Client: What chemical problem does this site pose for a nanobody? The target is a KfrA N-terminal DNA-binding domain-containing protein from Vibrionaceae.

Target sequence: MASQERTDQLIKLVKKAGSVRKAERIINDFKGVAPTKSSIDRALRGSGTDYSVQCIIDDLTNAIAMTNQD

Starting nanobody: QVQLQESGGGLVQAGGSLRLSCAASGRTSSIEAMGWFRQAPGKEREFVAAILVVTGMTKYVDSVKGRFTISRDNSKNTVYLEMNSLKPEDTAVYYCGAIVPLKLGINRLSNYDYWGQGTQVTVSS

Consultant: A helix runs into a polar tail, so a binder must accommodate nonpolar surface, charges and backbone groups close together. Every structure and outcome here is computed, not measured. Numbering is sequential along each chain, not by an antibody scheme, and all changes are to the binder. The starting design, our first incumbent, has no reliable predicted pose.

Client: What does Gly105Thr do in CDR3?

Consultant: The modelled interface deteriorates. Threonine restricts a flexible backbone, but neither version docks convincingly, so contacts cannot explain the result.

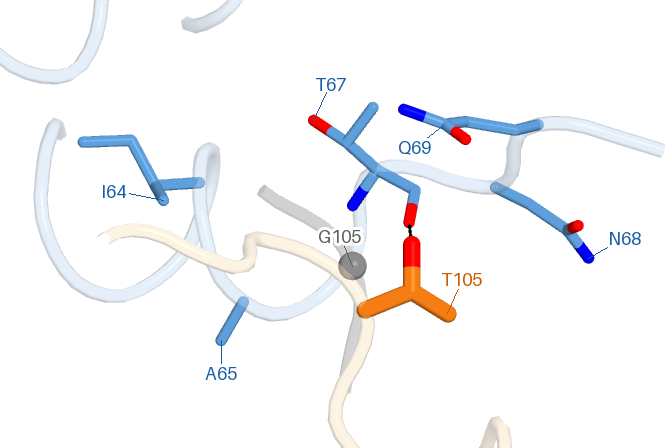
Gly105Thr near target Ile64, Ala65 and Thr67, with the old side chain gray, the new one orange and target residues blue. Dashes in these pictures mark polar contacts in a single prediction; only those that persist from model to model count as bonds in the text.

Client: And Leu102Ile, in the same loop?

Consultant: Predicted affinity falls. The branch moves closer to the backbone, but again there is no dependable pose to interpret.

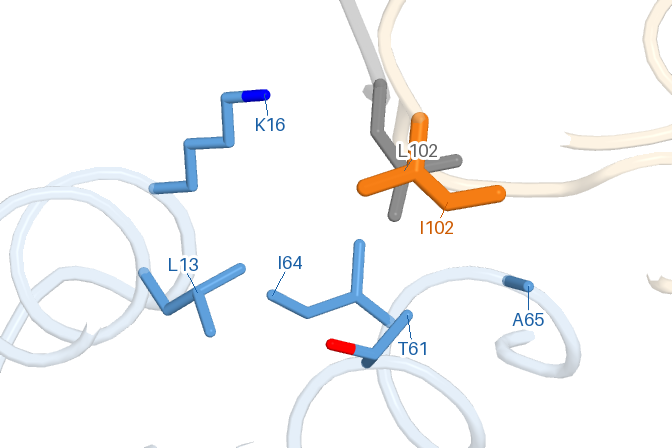
Leu102Ile with target Lys16, Ile64 and Ala65.

Client: What about Pro101Asp, also in CDR3?

Consultant: The modelled interface improves, and this becomes the incumbent. A credible pose appears, with Asp101 forming a salt bridge to the target's Lys16. The charge pair plausibly anchors the loop, though removing proline's constraint may also help.

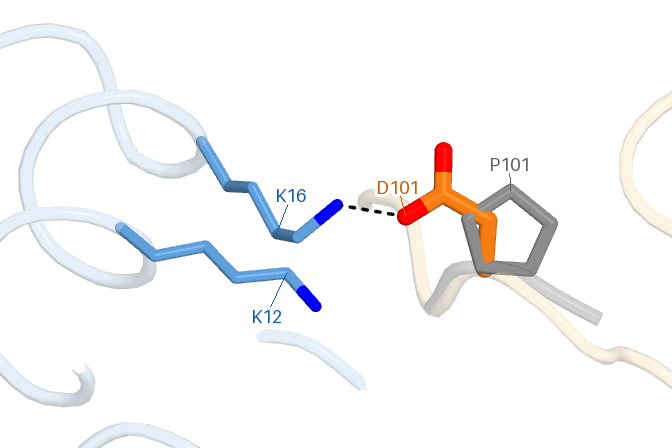
Pro101Asp with target Lys12 and Lys16.

Client: How does Ile106His fare in CDR3?

Consultant: Predicted affinity falls sharply. Ile106 rests against the target's Ala65 and shares a backbone hydrogen bond with it; with histidine, the pose becomes uncertain. A polar ring probably suits that methyl group poorly.

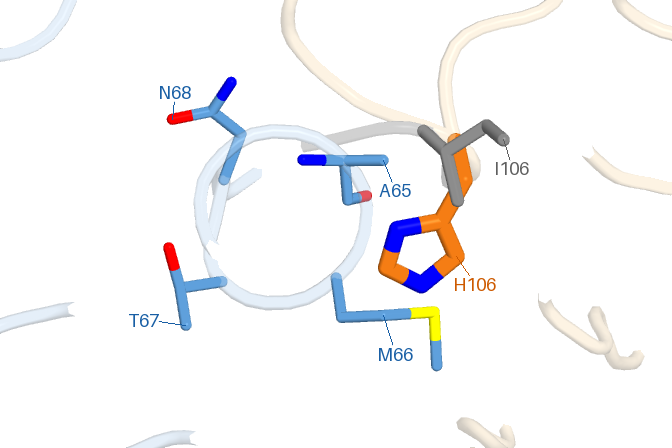
Ile106His with target Ala65, Met66 and Thr67.

Client: And Lys59Ser + Ile106Tyr?

Consultant: The modelled interface deteriorates badly, leaving no clear pose. In CDR2, Lys59 lies against the target's Met66 and hydrogen-bonds to its Asn68, a reach serine lacks. Tyrosine puts another ring beside the target's Ala65. Either could be responsible.

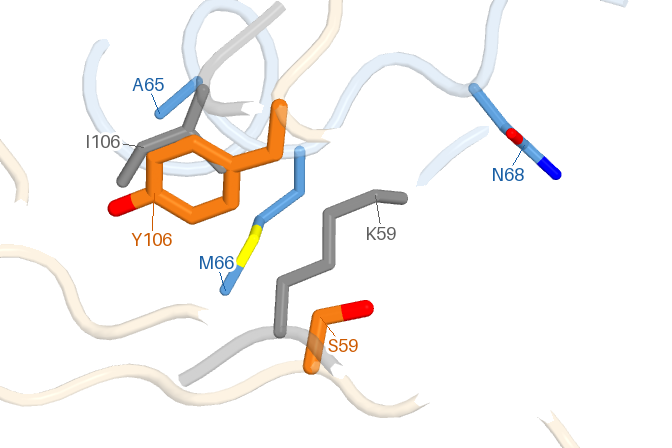
Lys59Ser + Ile106Tyr with target Ala65, Met66 and Asn68.

Client: What comes of Ile106Met + Asn107His?

Consultant: Predicted affinity rises, and both changes enter the incumbent. Met106 keeps the packing and backbone bond with the target's Ala65, perhaps because a flexible chain fits where rings do not. His107 brushes target Thr67 and Asn68 as asparagine did, but no longer Asp70.

Elsewhere, the binder's Leu102 gains packing on target Ala65, and its Arg108 shifts its packing from target Gln69 to Asp70. Binder Leu104 loses target Gln69, and binder Gly105 loses a backbone bond to target Thr67. Neither change can be credited alone.

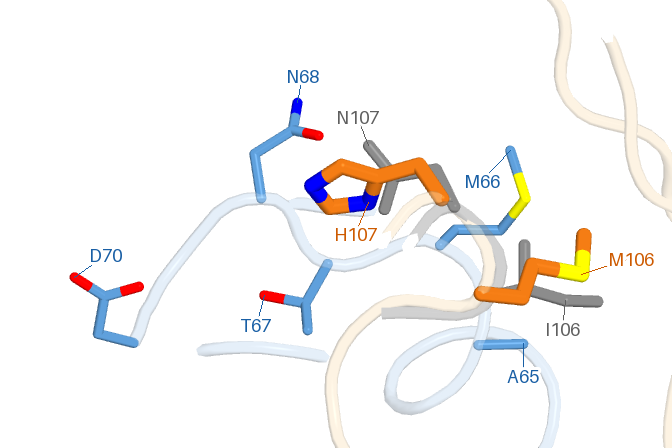
Ile106Met + Asn107His with target Ala65, Thr67, Asn68 and Asp70.

Client: Next is Leu102Ala + Met106Trp.

Consultant: Predicted affinity drops steeply, and the docking becomes unreliable. Leu102 covers the target's Ile64 and Ala65 and makes a backbone hydrogen bond to its Lys16. Alanine may leave a gap, while tryptophan may crowd the spot where Met106 meets target Ala65.

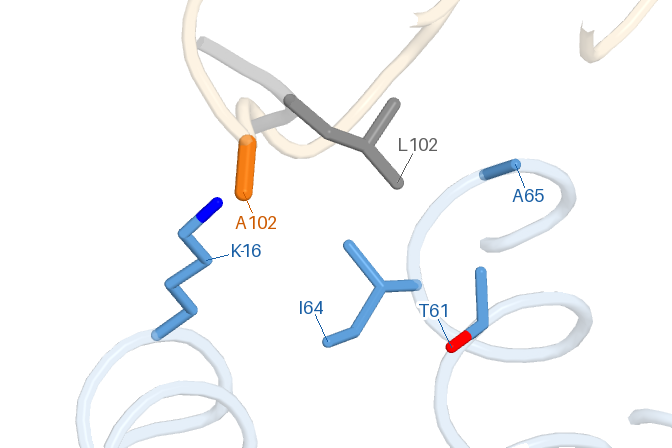
Leu102Ala, laid onto the earlier design's pose, with target Lys16, Ile64 and Ala65.

Client: What about Met57Gly + Leu104Ile?

Consultant: The modelled interface deteriorates severely, with no trustworthy pose. Met57 in CDR2 lies against the target's Phe30, Asn62 and Met66, and glycine removes that side chain. Isoleucine reshapes the CDR3 residue that meets target Ile64 and Thr67. The two effects cannot be separated.

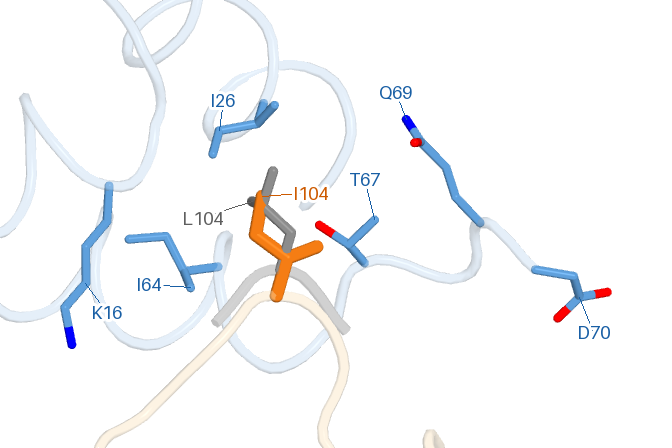
Leu104Ile with target Ile26, Ile64 and Thr67.

Client: And Leu102Asp alone?

Consultant: Predicted affinity falls a long way, and no firm pose remains. Although the target's Lys16 is close, leucine's side chain covers nonpolar Ile64 and Ala65, where burying a carboxylate is probably costly.

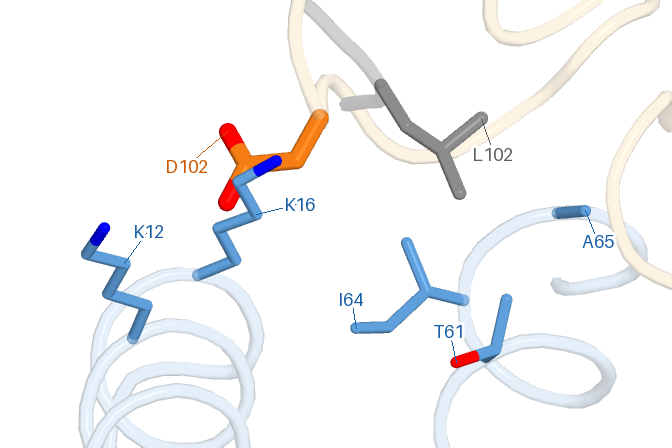
Leu102Asp, laid onto the earlier design's pose, with target Lys16, Ile64 and Ala65.

Client: How does Met57Trp + Gly105Val turn out?

Consultant: The modelled interface deteriorates greatly, and the binder's placement becomes doubtful. Tryptophan may be too bulky for methionine's place by target Phe30 and Met66. Gly105 shares a backbone hydrogen bond with the target's Ile64, which valine could strain. Neither is isolated here.

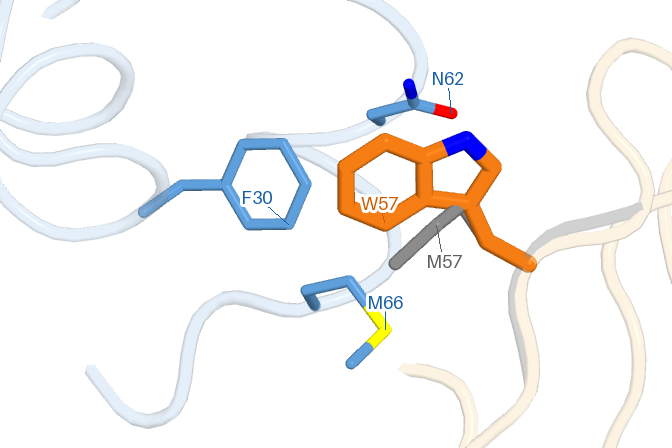
Met57Trp, laid onto the earlier design's pose, with target Phe30, Asn62 and Met66.

Client: What does Leu102Glu give?

Consultant: A large fall in predicted affinity, again without a settled pose. Extra reach does not rescue an acid here, which suggests that the target's Ile64 and Ala65 need leucine's hydrocarbon cover.

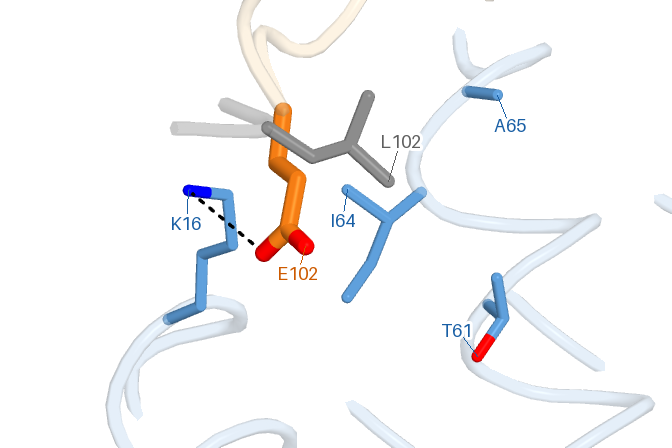
Leu102Glu with target Lys16, Ile64 and Ala65.

Client: And Met57Glu + Leu104Val?

Consultant: The modelled interface deteriorates drastically and loses its defined pose. Glutamate brings charge to methionine's largely nonpolar place by target Phe30 and Met66, while valine shortens leucine's reach toward target Ile64 and Thr67. Both could hurt.

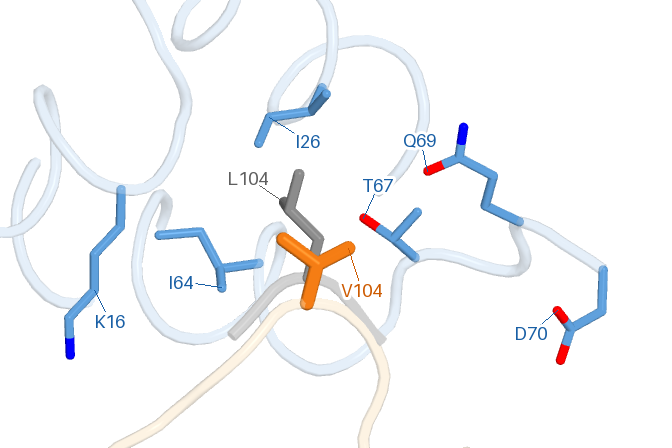
Leu104Val, from the paired change, with target Ile26, Ile64 and Thr67.

Client: What happens with Leu104Val by itself?

Consultant: Predicted affinity falls heavily, although a pose survives. Val104 still touches the target's Thr67 but loses Ile64. This change alone is enough for a large loss, so the previous trial says little about Glu57. Leucine's length and branching both may matter, given the isoleucine variant, though that carried a second change.

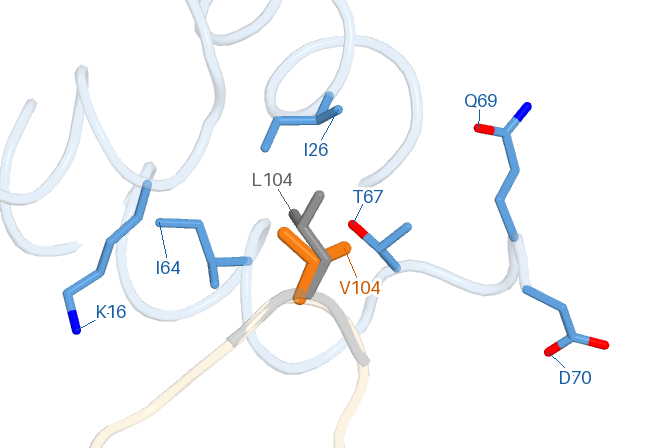
Leu104Val alone with target Ile26, Ile64 and Thr67.

Client: What about Thr58Ile in CDR2?

Consultant: The modelled interface improves, so Ile58 joins the incumbent. Both side chains only graze the target's Met66, and the binder's Leu52 loses its packing on target Asn62. The contacts do not explain the gain.

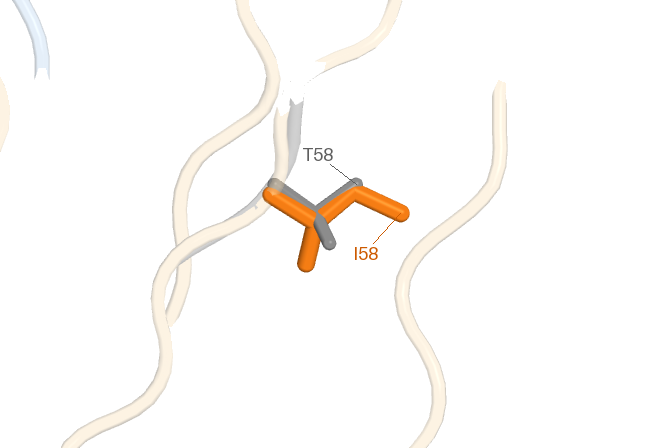
Thr58Ile, with no target residue close enough to be drawn.

Client: And Leu52Tyr, also in CDR2?

Consultant: Predicted affinity falls. Tyrosine keeps leucine's packing on the target's Thr61 and Ala65, and the binder's His107 gains a hydrogen bond to target Thr67's backbone and packing on Asn68. However, binder Asp101 loses its salt bridge to target Lys16, and binder Leu102 loses target Ile64. The larger ring may nudge CDR3 out of place.

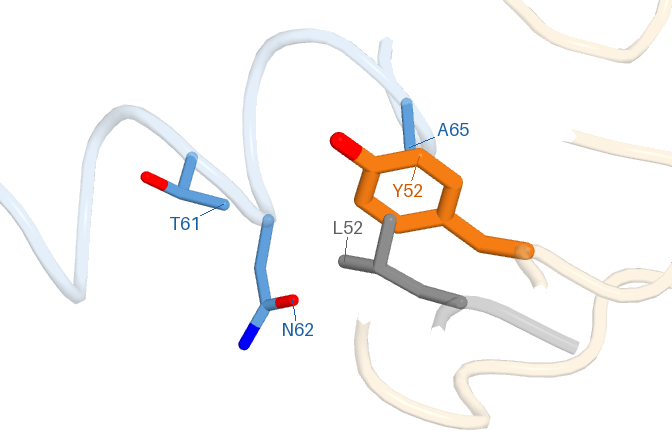
Leu52Tyr with target Thr61, Asn62 and Ala65.

Client: How does Lys103Ile do in CDR3?

Consultant: The modelled interface deteriorates. Lysine only skims the target's Ile64, and isoleucine makes no consistent contact. So small a difference hardly explains the result; a hydrophobic residue may simply be unhelpful in a position that seems exposed.

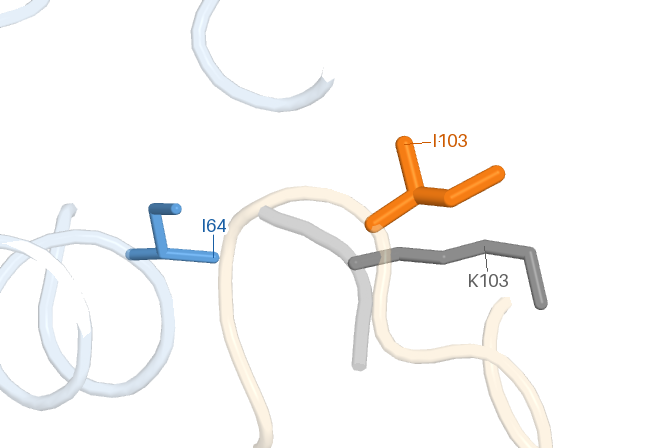
Lys103Ile with target Ile64.

Client: What about Leu52Asp + Leu102Ile?

Consultant: Predicted affinity plunges, and there is no convincing pose. Aspartate puts charge where Leu52 meets the target's Thr61 and Ala65, and isoleucine alters the fit against its Ile64 and Ala65. Leu102Ile also lowered predicted affinity in the starting design, so aspartate cannot take all the blame.

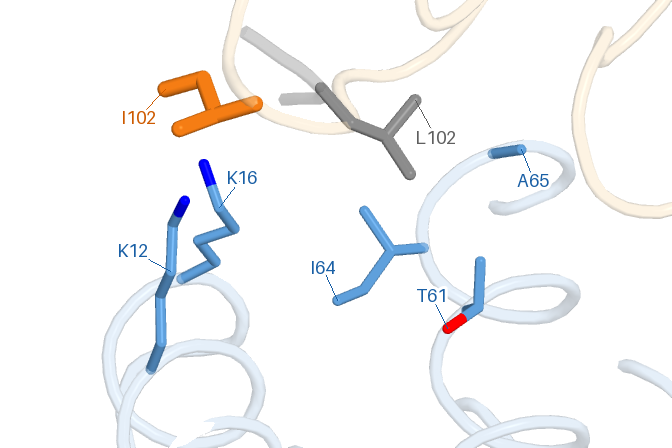
Leu102Ile, laid onto the earlier design's pose, with target Thr61, Ile64 and Ala65.

Client: And Leu52Phe?

Consultant: The modelled interface deteriorates. Packing on the target's Thr61 and Ala65 persists, and the binder's His107 gains packing on target Asn68, so no lost contact accounts for it. Together with the tyrosine result, this suggests that a ring fits less well than leucine, with or without a hydroxyl.

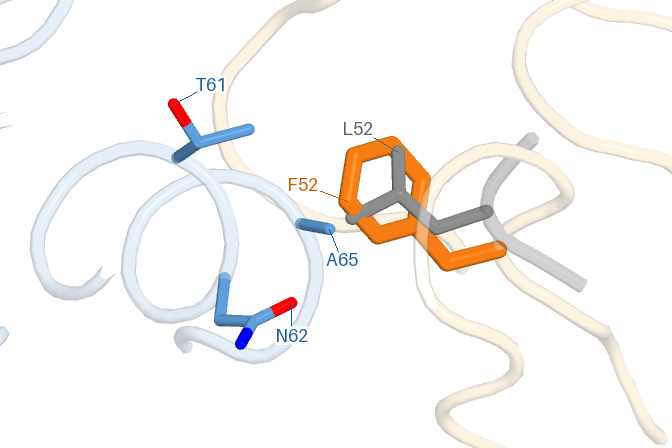
Leu52Phe with target Thr61, Asn62 and Ala65.

Client: What does Gly105His + Arg108Tyr do?

Consultant: Predicted affinity falls steeply, and the pose is no longer dependable. Histidine may disturb glycine's backbone bond with the target's Ile64. In CDR3, Arg108 hydrogen-bonds to the backbone of target Gln69 and forms a salt bridge with Asp70, a charge pair tyrosine cannot make. Their shares of the loss are unknown.

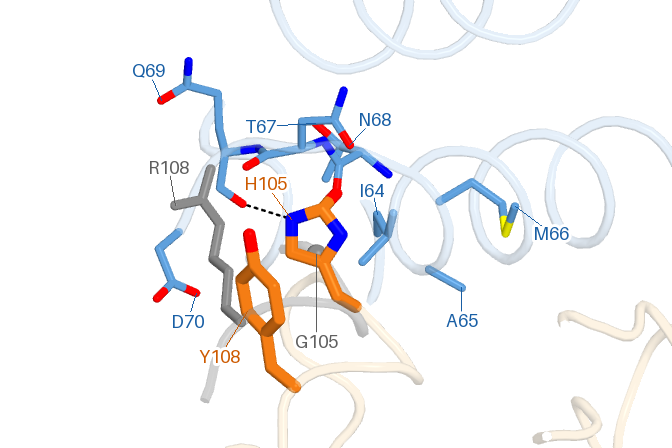
Gly105His + Arg108Tyr with target Ile64, Gln69 and Asp70.

Client: Which design comes out best overall?

Consultant: The incumbent carrying Thr58Ile + Pro101Asp + Ile106Met + Asn107His. Its predicted affinity is far above that of the start, although confidence in its modelled interface is only moderate.

Final sequence: QVQLQESGGGLVQAGGSLRLSCAASGRTSSIEAMGWFRQAPGKEREFVAAILVVTGMIKYVDSVKGRFTISRDNSKNTVYLEMNSLKPEDTAVYYCGAIVDLKLGMHRLSNYDYWGQGTQVTVSS

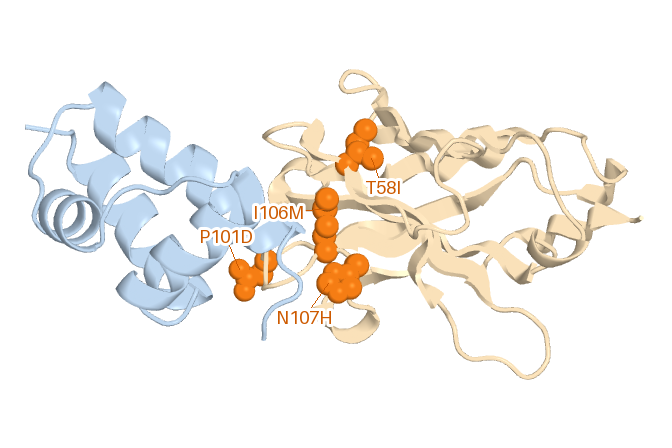
The whole final complex, with the target pale blue, the binder pale orange and the side chains that differ from the start as orange spheres.

Client: So what does this target want from a binder?

Consultant: The predictions favor a nonpolar center with matching charges at its edges. On the binder, that means leucines at 52, 102 and 104 and a flexible methionine at 106, together covering the target's Thr61, Ile64, Ala65 and Thr67. Backbone hydrogen bonds from binder Gly105 and Met106 hold target Ile64 and Ala65. An acid at binder position 101 pairs with target Lys16, and Arg108 pairs with target Asp70.

In CDR2, binder Met57 covers target Phe30 and Met66, Thr55 hydrogen-bonds to target Asn62, and Lys59 to target Met66 and Asn68. Ile58 is favored for unclear reasons. The case for Met57, Lys59 and Arg108 rests on contacts and paired changes, and that for Thr55 on contacts alone.

The predictions argue against acids at binder position 102, rings at 52 or 106, replacing Gly105 or making 103 hydrophobic. They also disfavor swapping Leu102 or Leu104 for shorter or differently branched side chains, since shape appears to matter here as well as hydrophobicity.